PraB, the protein activator of alkane oxidation from Legionella, offers a binder a surface with few strong handles. The site is built from strands lined largely with small nonpolar side chains and serine, bordered by loops that carry prolines, a phenylalanine and an exposed tyrosine. Its few charges include an acidic residue on a strand and another in a loop. A binder must therefore cover a shallow, mostly greasy surface closely while still satisfying the polar and acidic groups around it. Everything reported here, structures and outcomes alike, is computed; nothing has been measured.

Target, PraB (possibly one domain of it): MLKKMIMATLCMINLSAYANEDLSCTVEVAVATPPVQFNQNVAFNVTNEFGLSKSLTMFGGKTPQFIDRLPCSPAPLTISATVYSIPTLFQGPAIGQCVLKAGPVILNGSGNSVSVVFPYDFNCPF
Starting binder, a 63-residue minibinder: PSEEDIRAFARTVLRSFQRTGGKNADEVLKYKTKEMLAALQAGDEDAFYRLLLADRDYYFPPQ

The predicted pose of the binder on its target:
């Protein structure tokens, strides 16, 4: 009896915490052409220390896009960009990964957003 | 891309430039003009947008 009640309580607590999460935050991403070429892919990735991982891949020349449904919390978001070679039939291999120059971003308020532009805001070791 | 798309790009670049306090200025100058950087430093979205639009075939080549 007690073990079943504890398991149910833990499940209800976990579900309540998860259900109360504010997912209205976003990262707006853009790719500058030049220097990014036509049909060159840039994959943006947003992570945090709690296992969040969301990504969006863009060709050069696309209108700004949003990585949406991000949790609004004090947990810092790491924003990275992976640059790919120009594709032929399939997406070409990754050239390398760049990181946001300003470091992690905090989106704590409901509906908060940050705008980042590749490559202007990124540090690329290559 | 439409004029609305170009304005959306201009707004996104300006938002990011302001957030970083212009720390990306050297990177911008590699690929944009001095006039464009001046518009960004002034916080002038319309000026930056008009400069992009004036040379749209270079900055937003057709697909």
């Amino acid at each position: 009896m007690l073990k079943k009640m504890i398991m149910a309580t833990l499940c209800m607590i976990n579900l309540s915490a998860y259900a109360n999460e504010d997912l209205s935050c976003t990262v707006e991403v853009a790719v500058a052409t030049p220097p990014v070429q036509f049909n060159q892919n840039v994959a943006f990735n947003v992570t945090n220390e709690f296992g969040l991982s969301k990504s969006l891949t863009m060709f050069g020349g696309k209108t700004p896009q949003f990585i949406d449904r991000l949790p609004c919390s004090p947990a810092p978001l790491t924003i990275s960009a992976t640059v790919y070679s120009i594709p032929t039939l399939f997406q070409g291999p990754a050239i390398g990964q760049c990181v946001l120059k300003a470091g992690p971003v905090i989106l704590n308020g409901s509906g908060n957003s940050v705008s980042v532009v590749f490559p202007y805001d990124f540090n690329c070791p290559f | 891309p439409s004029e609305e798309d170009i304005r959306a790009f201009a707004r996104t670049v300006l938002r990011s430039f302001q957030r970083t306090g212009g720390k990306n200025a050297d990177e911008v100058l590699k690929y944009k003009t001095k006039e464009m950087l001046a518009a960004l430093q002034a916080g002038d979205e319309d000026a930056f947008y008009r400069l992009l639009l004036a040379d749209r075939d270079y900055y937003f080549p057709p697909q």

In the starting model, helix 1 of the binder lies along the target's strands, with F9 over A30 and A32, R15 paired with E28, and S16 and R19 at S115. Helix 2 faces the target's Y120, and the binder's C-terminal loop runs past T33, P34 and F38. Each candidate is compared with the working design, meaning the best one so far, and replaces it only if it is predicted to be better.

When introduced into this binder, S16N + K32Q is predicted to impair binding to the target. In the working design S16, on helix 1, uses its side chain to hydrogen-bond the backbone of S115 and also bonds D121, while K32, in the loop after helix 2, hydrogen-bonds and covers Y120. The model does not place the variant reliably, so its new contacts are unknown. Asparagine is still polar but bulkier than serine, which may be too much for a closely packed spot. The working design stands.

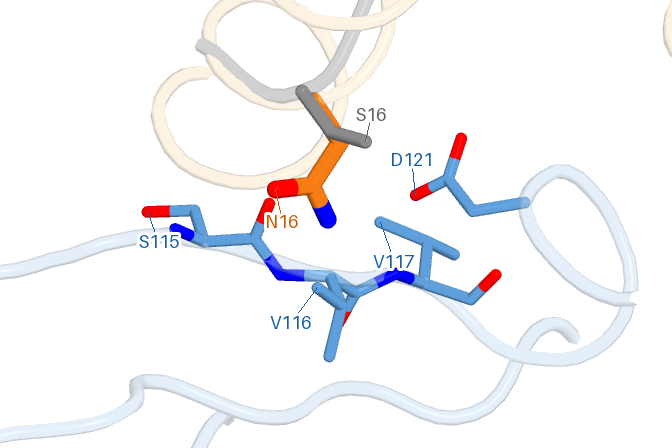
Close-up of S16N, with the old side chain in gray, the new one in orange and target residues S115, V116, V117 and D121 in blue. Dashes in these pictures mark polar contacts in a single prediction; only those that persist from model to model count as bonds in the text.

With Y31N + Q63R, the binder is predicted to hold the target less firmly. Y31, on helix 2, rests against P34 and P35 of the target, and Q63, at the end of the chain, lies against F38. Neither replacement has a dependable modelled position. A plausible reason is the loss of the tyrosine ring, since asparagine offers little nonpolar surface to a pair of prolines. Neither substitution is kept.

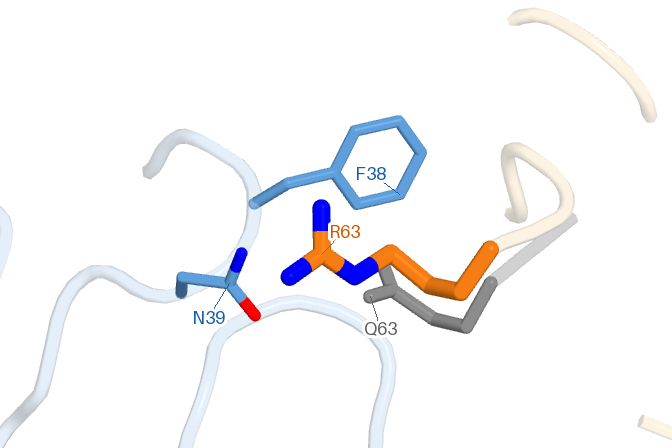
Close-up of Q63R, with target residues F38 and N39.

The F9M + T12E variant's predicted binding underperforms the working design. Both positions are on helix 1: F9 covers A30 and A32, and T12 hydrogen-bonds E28 while also touching P64. The variant's contacts cannot be read with confidence. Glutamate at position 12 would bring a negative charge towards the target's own E28, and that repulsion probably contributes, although the change at F9 cannot be separated from it. The working design is unchanged.

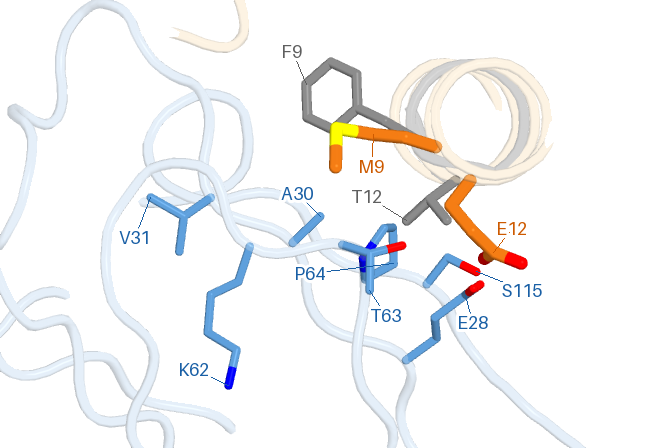
Close-up of F9M and T12E, with target residues E28, A30, V31, K62, T63, P64 and S115.

F9L + T12K in the binder: likely a poorer binder than the working design. The same two helix 1 positions now receive a smaller nonpolar side chain and a positive one. Lysine has the charge to attract E28, yet the prediction is still unfavorable, and the model gives no trustworthy new arrangement. Charge at position 12 therefore does not settle the matter; threonine's compactness may count as well. Both substitutions are dropped.

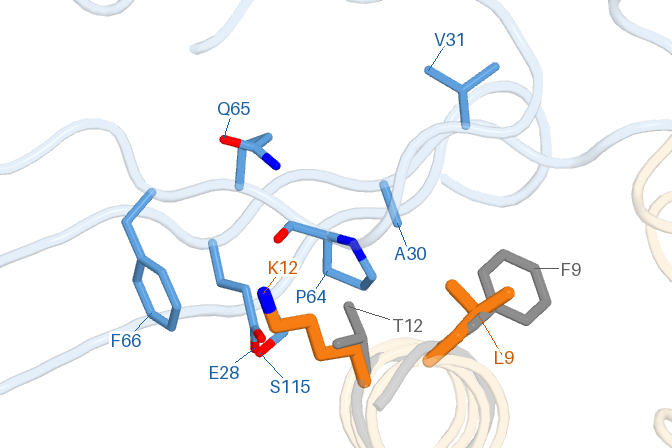
Close-up of T12K and F9L, with target residues E28, A30, V31, P64, Q65, F66 and S115.

The R15Q + S16G variant shows poorer predicted binding. R15, on helix 1, forms a salt bridge with E28 and lies against S115; its neighbor S16 bonds the S115 backbone and D121. Glutamine is polar but uncharged, and glycine has no side chain with which to bond anything. The likely cost is the loss of these polar links, though the variant's own contacts remain unresolved. The working design carries on as before.

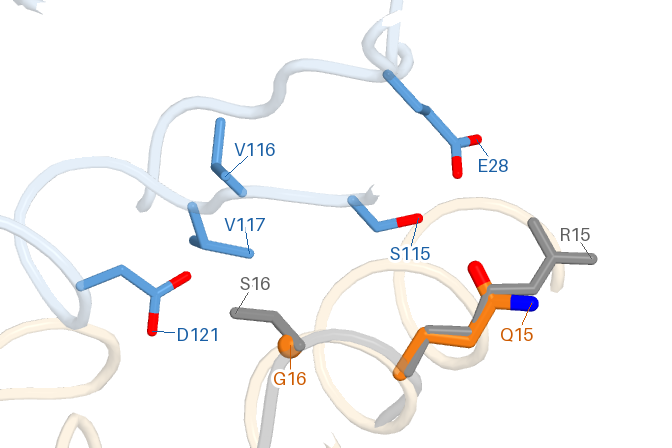
Close-up of S16G and R15Q, with target residues E28, S115, V116, V117 and D121.

When introduced into this binder, R15Y + N24F is predicted to impair binding to the target. R15 again gives up its charge opposite E28. N24, near the start of helix 2, touches Y120 and hydrogen-bonds D121, a bond that phenylalanine cannot make. Two aromatic rings thus replace two polar side chains beside acidic residues, a probable mismatch, but no reliable pose exists to confirm it. Neither ring is carried forward.

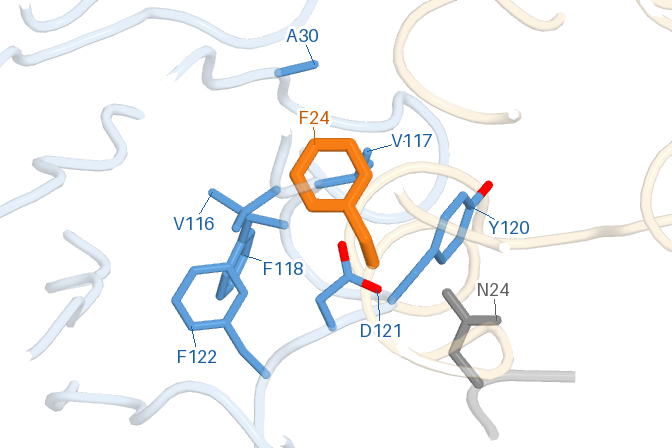
Close-up of N24F, with target residues A30, V116, V117, F118, Y120, D121 and F122.

With F9K + R15Q, the binder is predicted to hold the target less firmly. Lysine takes the place of the phenylalanine that covers A30 and A32, and glutamine removes the charge that pairs with E28. A charged side chain is poorly suited to a patch of alanines, which may explain part of the drop; the share due to R15Q is unknown, and the new contacts are not modelled confidently. The working design keeps both original residues.

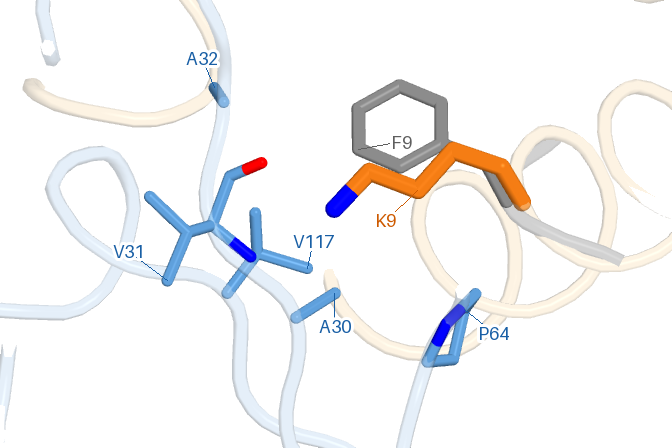
Close-up of F9K, with target residues A30, V31, A32, P64 and V117.

The S16V + P61H variant's predicted binding underperforms the working design. Valine is close to serine in size but has no hydroxyl, so it cannot bond the S115 backbone or D121. P61, in the C-terminal loop, makes only marginal contact with T33 and F38 to begin with. The missing hydroxyl is the likelier cause, but the pairing leaves this open, as does the uncertain pose. Neither substitution is retained.

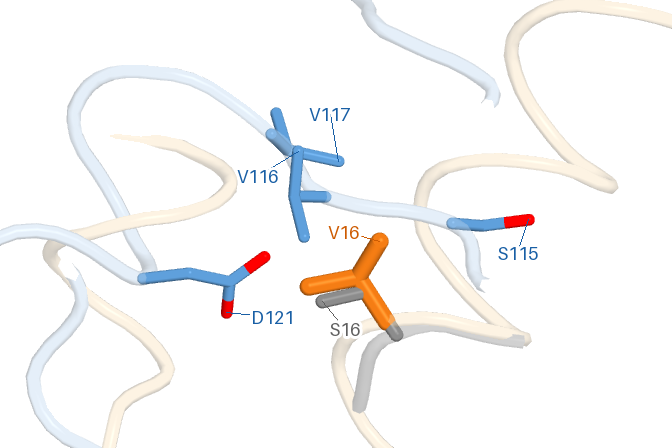
Close-up of S16V, with target residues S115, V116, V117 and D121.

R19H + K32Y in the binder: likely a far better binder than the working design. At position 19 on helix 1, arginine lies against V114 and its side chain bonds the S115 backbone; histidine keeps the first contact but not the second. At position 32, tyrosine both bonds and covers Y120, as lysine did. Around them, S16 now touches S115 and V116 and Y31 reaches Y120, while V13 and N24 no longer lie against Y120. An aromatic ring at 32 may suit the target's tyrosine better than a lysine chain, but the two substitutions were not tested apart. Both enter the working design.

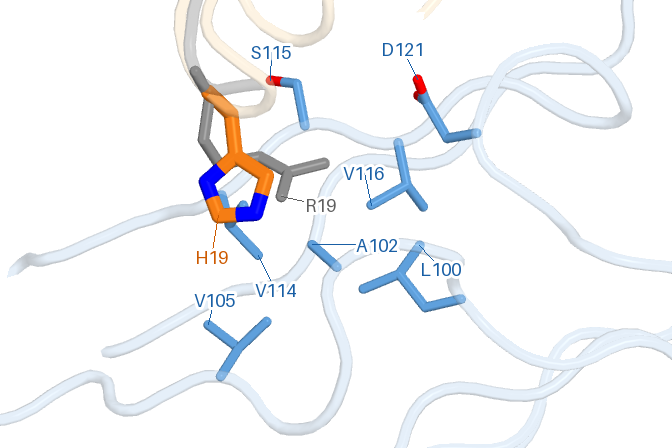
Close-up of R19H, with target residues L100, A102, V105, V114, S115, V116 and D121.

The D5E + V13L variant shows essentially unchanged predicted binding. D5, near the start of helix 1, touches T63, and glutamate does the same. V13, further along the helix, lies against V117; leucine adds contact with Y120. Elsewhere F9 gains V117 and loses P64, N24 regains Y120, and S16 gives up S115 and V116. Both substitutions preserve the character of the side chain, acidic or nonpolar, which fits the small effect. With no predicted gain, D5 and V13 stay.

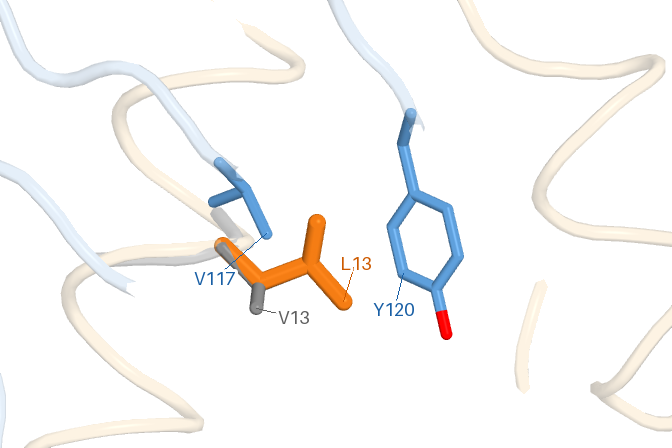
Close-up of V13L, with target residues V117 and Y120.

When introduced into this binder, N24R + Y59F is predicted to impair binding to the target severely. In the working design the N24 side chain bonds the Y120 backbone and also bonds D121; arginine exchanges these for a salt bridge with D121. Y59, in the C-terminal loop, bonds T33 through its own backbone and rests on P34, and phenylalanine retains both contacts. S16 loses V116. These changes do not explain so large a drop, and the new salt bridge clearly does not prevent it. The working design is left as it was.

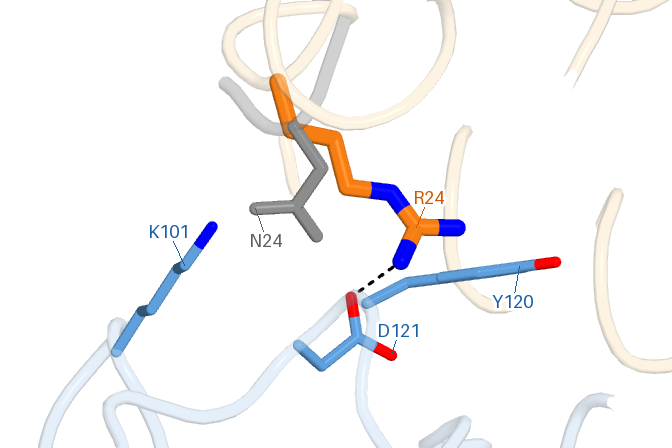
Close-up of N24R, with target residues K101, Y120 and D121.

With R15F + Y58Q, the binder is predicted to hold the target far less firmly. R15 pairs with E28 and lies against S115, while Y58, in the C-terminal loop, covers P34. Phenylalanine has no charge to offer E28, and glutamine has no ring to set against proline. Either loss could matter; the variant's pose is too uncertain to apportion them. Both original residues remain.

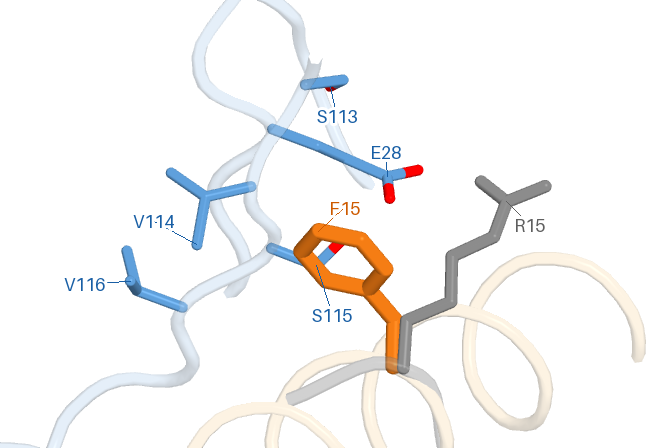
Close-up of R15F, with target residues E28, S113, V114, S115 and V116.

The Y31M + Y58M variant's predicted binding falls far below that of the working design. Y31 on helix 2 touches P34, P35 and Y120, and Y58 in the loop rests on P34. Methionine is nonpolar, but it lacks the flat aromatic face that tyrosine presents to prolines, a likely reason for the decline. No confident contacts are available for the new side chains, and neither tyrosine is replaced.

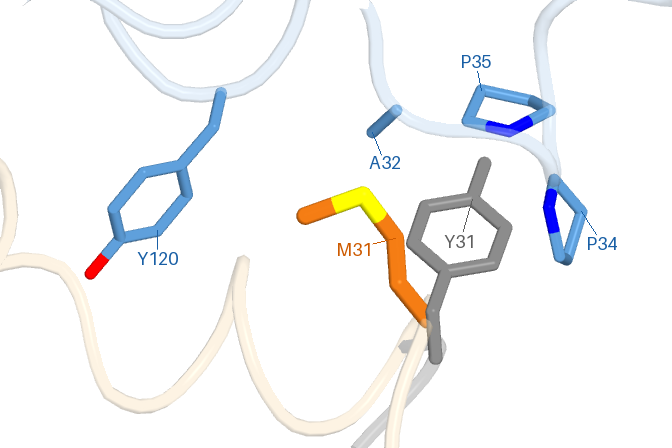
Close-up of Y31M, with target residues A32, P34, P35 and Y120.

D5K + Q63E in the binder: likely a far poorer binder than the working design. D5 touches T63 and Q63 lies against F38, at opposite ends of the binder chain. One substitution reverses a charge and the other introduces one. Because glutamate at position 5 is nearly neutral in effect, the reversal there is a reasonable suspect, but Q63E may share the blame, and the modelled pose is not dependable. The working design persists.

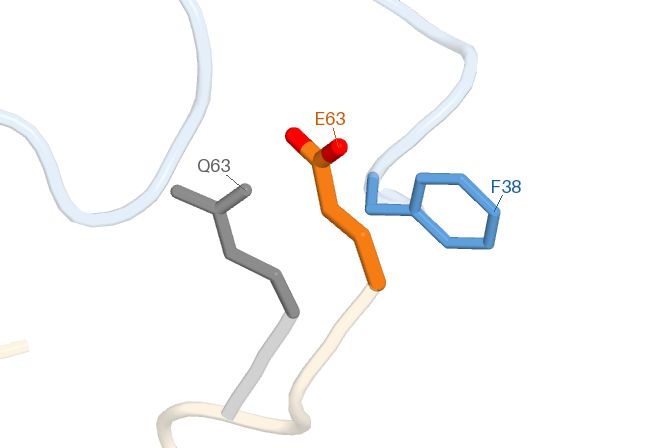
Close-up of Q63E, with target residue F38.

The T20Q + N24D variant shows far poorer predicted binding. T20, late in helix 1, has only a marginal contact with D121, which glutamine strengthens. N24 loses its bonds to D121 and the Y120 backbone, and aspartate holds nothing steadily in their place; E27 on helix 2 also lets go of Y120. Repulsion between aspartate and the target's D121 is a probable cause. Neither substitution is adopted.

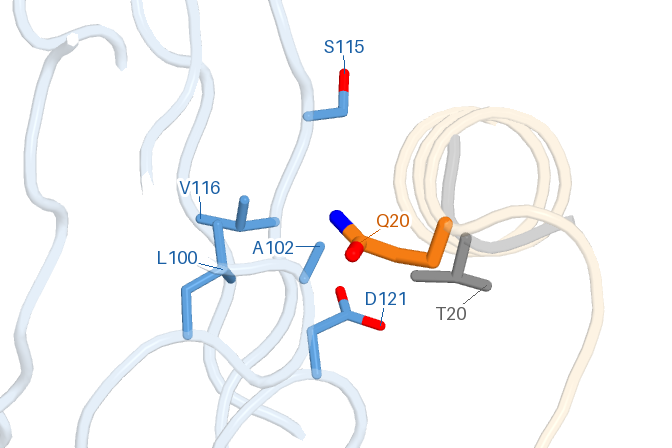
Close-up of T20Q, with target residues L100, A102, S115, V116 and D121.

When introduced into this binder, T12N + H19F is predicted to impair binding to the target strongly. T12 bonds E28 and touches P64, and H19 lies against V114. Asparagine remains polar but is larger than threonine; phenylalanine remains aromatic but loses histidine's polar character. Either difference may be responsible, and the new contacts are not resolved. T12 and H19 stay in place.

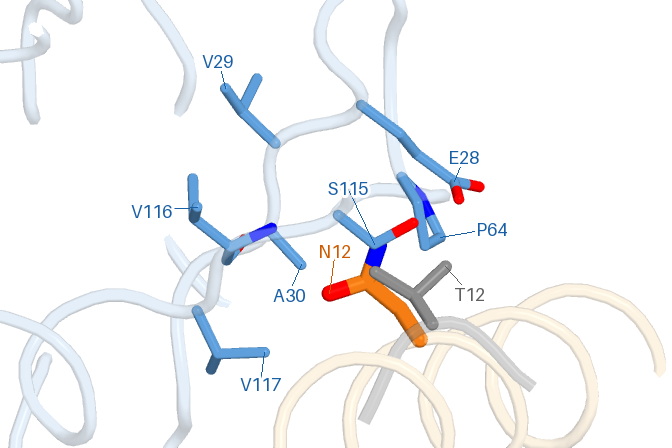
Close-up of T12N, with target residues E28, V29, A30, P64, S115, V116 and V117.

With V28L + R56K, the binder is predicted to hold the target more firmly. V28, on helix 2, lies against Y120, and leucine does too, probably with more nonpolar surface. R56, in the loop after the helices, has no steady contact with the target, and neither does lysine. P61 gains T33, while S16 loses V116. The contact at position 28 makes V28L the more obvious contributor, but R56K is not tested alone. Both are carried forward.

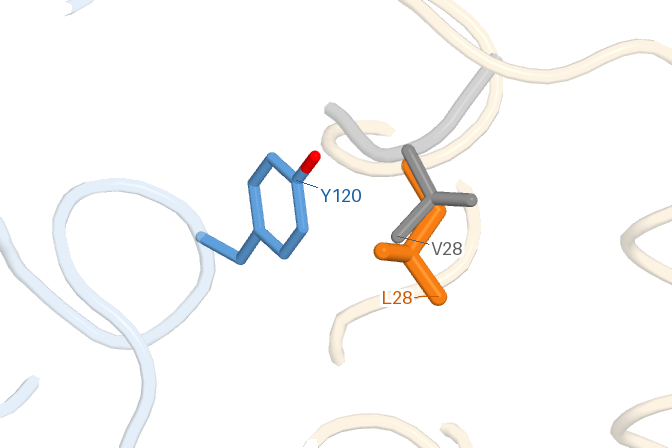
Close-up of V28L, with target residue Y120.

This last candidate is the best overall. It combines R19H, K32Y, V28L and R56K, and is predicted to bind far better than the starting design.

Final binder: PSEEDIRAFARTVLRSFQHTGGKNADELLKYYTKEMLAALQAGDEDAFYRLLLADKDYYFPPQ

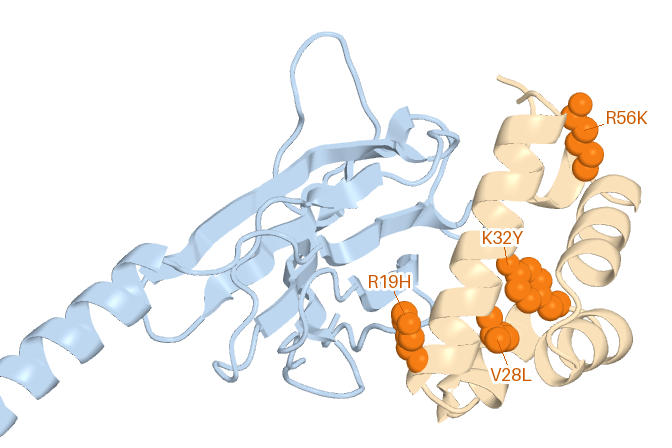
The whole final complex, with the target in pale blue, the binder in pale orange and the side chains that differ from the start as orange spheres.

What this target wants, as far as the predictions show, is a polar, partly charged helix 1 with a greasy anchor, and an aromatic cluster around Y120 and the prolines. On helix 1, they favor phenylalanine at 9 over A30 and A32, since leucine, methionine and lysine all appear in poorer candidates. They favor compact threonine at 12 beside E28, arginine at 15 to pair with that acid, and small, hydroxyl-bearing serine at 16 near S115 and D121. Histidine at 19 belongs to the best design, where it touches V114 and its side chain bonds the S115 backbone. An acidic residue at 5 is tolerated as aspartate or glutamate; lysine there is suspect.

Around Y120, the predictions favor leucine at 28 and tyrosine at 32, with tyrosine at 31 also reaching P34 and P35. Asparagine at 24 deserves protection: aspartate, arginine and phenylalanine all accompany losses, so a salt bridge with D121 is no guarantee of improvement. In the C-terminal loop, tyrosine at 58 suits P34, and neutral glutamine at 63 seems safer beside F38 than either charge.

Most of these substitutions were made in pairs, so the preference at any single position remains provisional. The patterns to avoid are negative charge facing E28 or D121, loss of the arginine opposite E28, and loss of the aromatic rings that cover the prolines.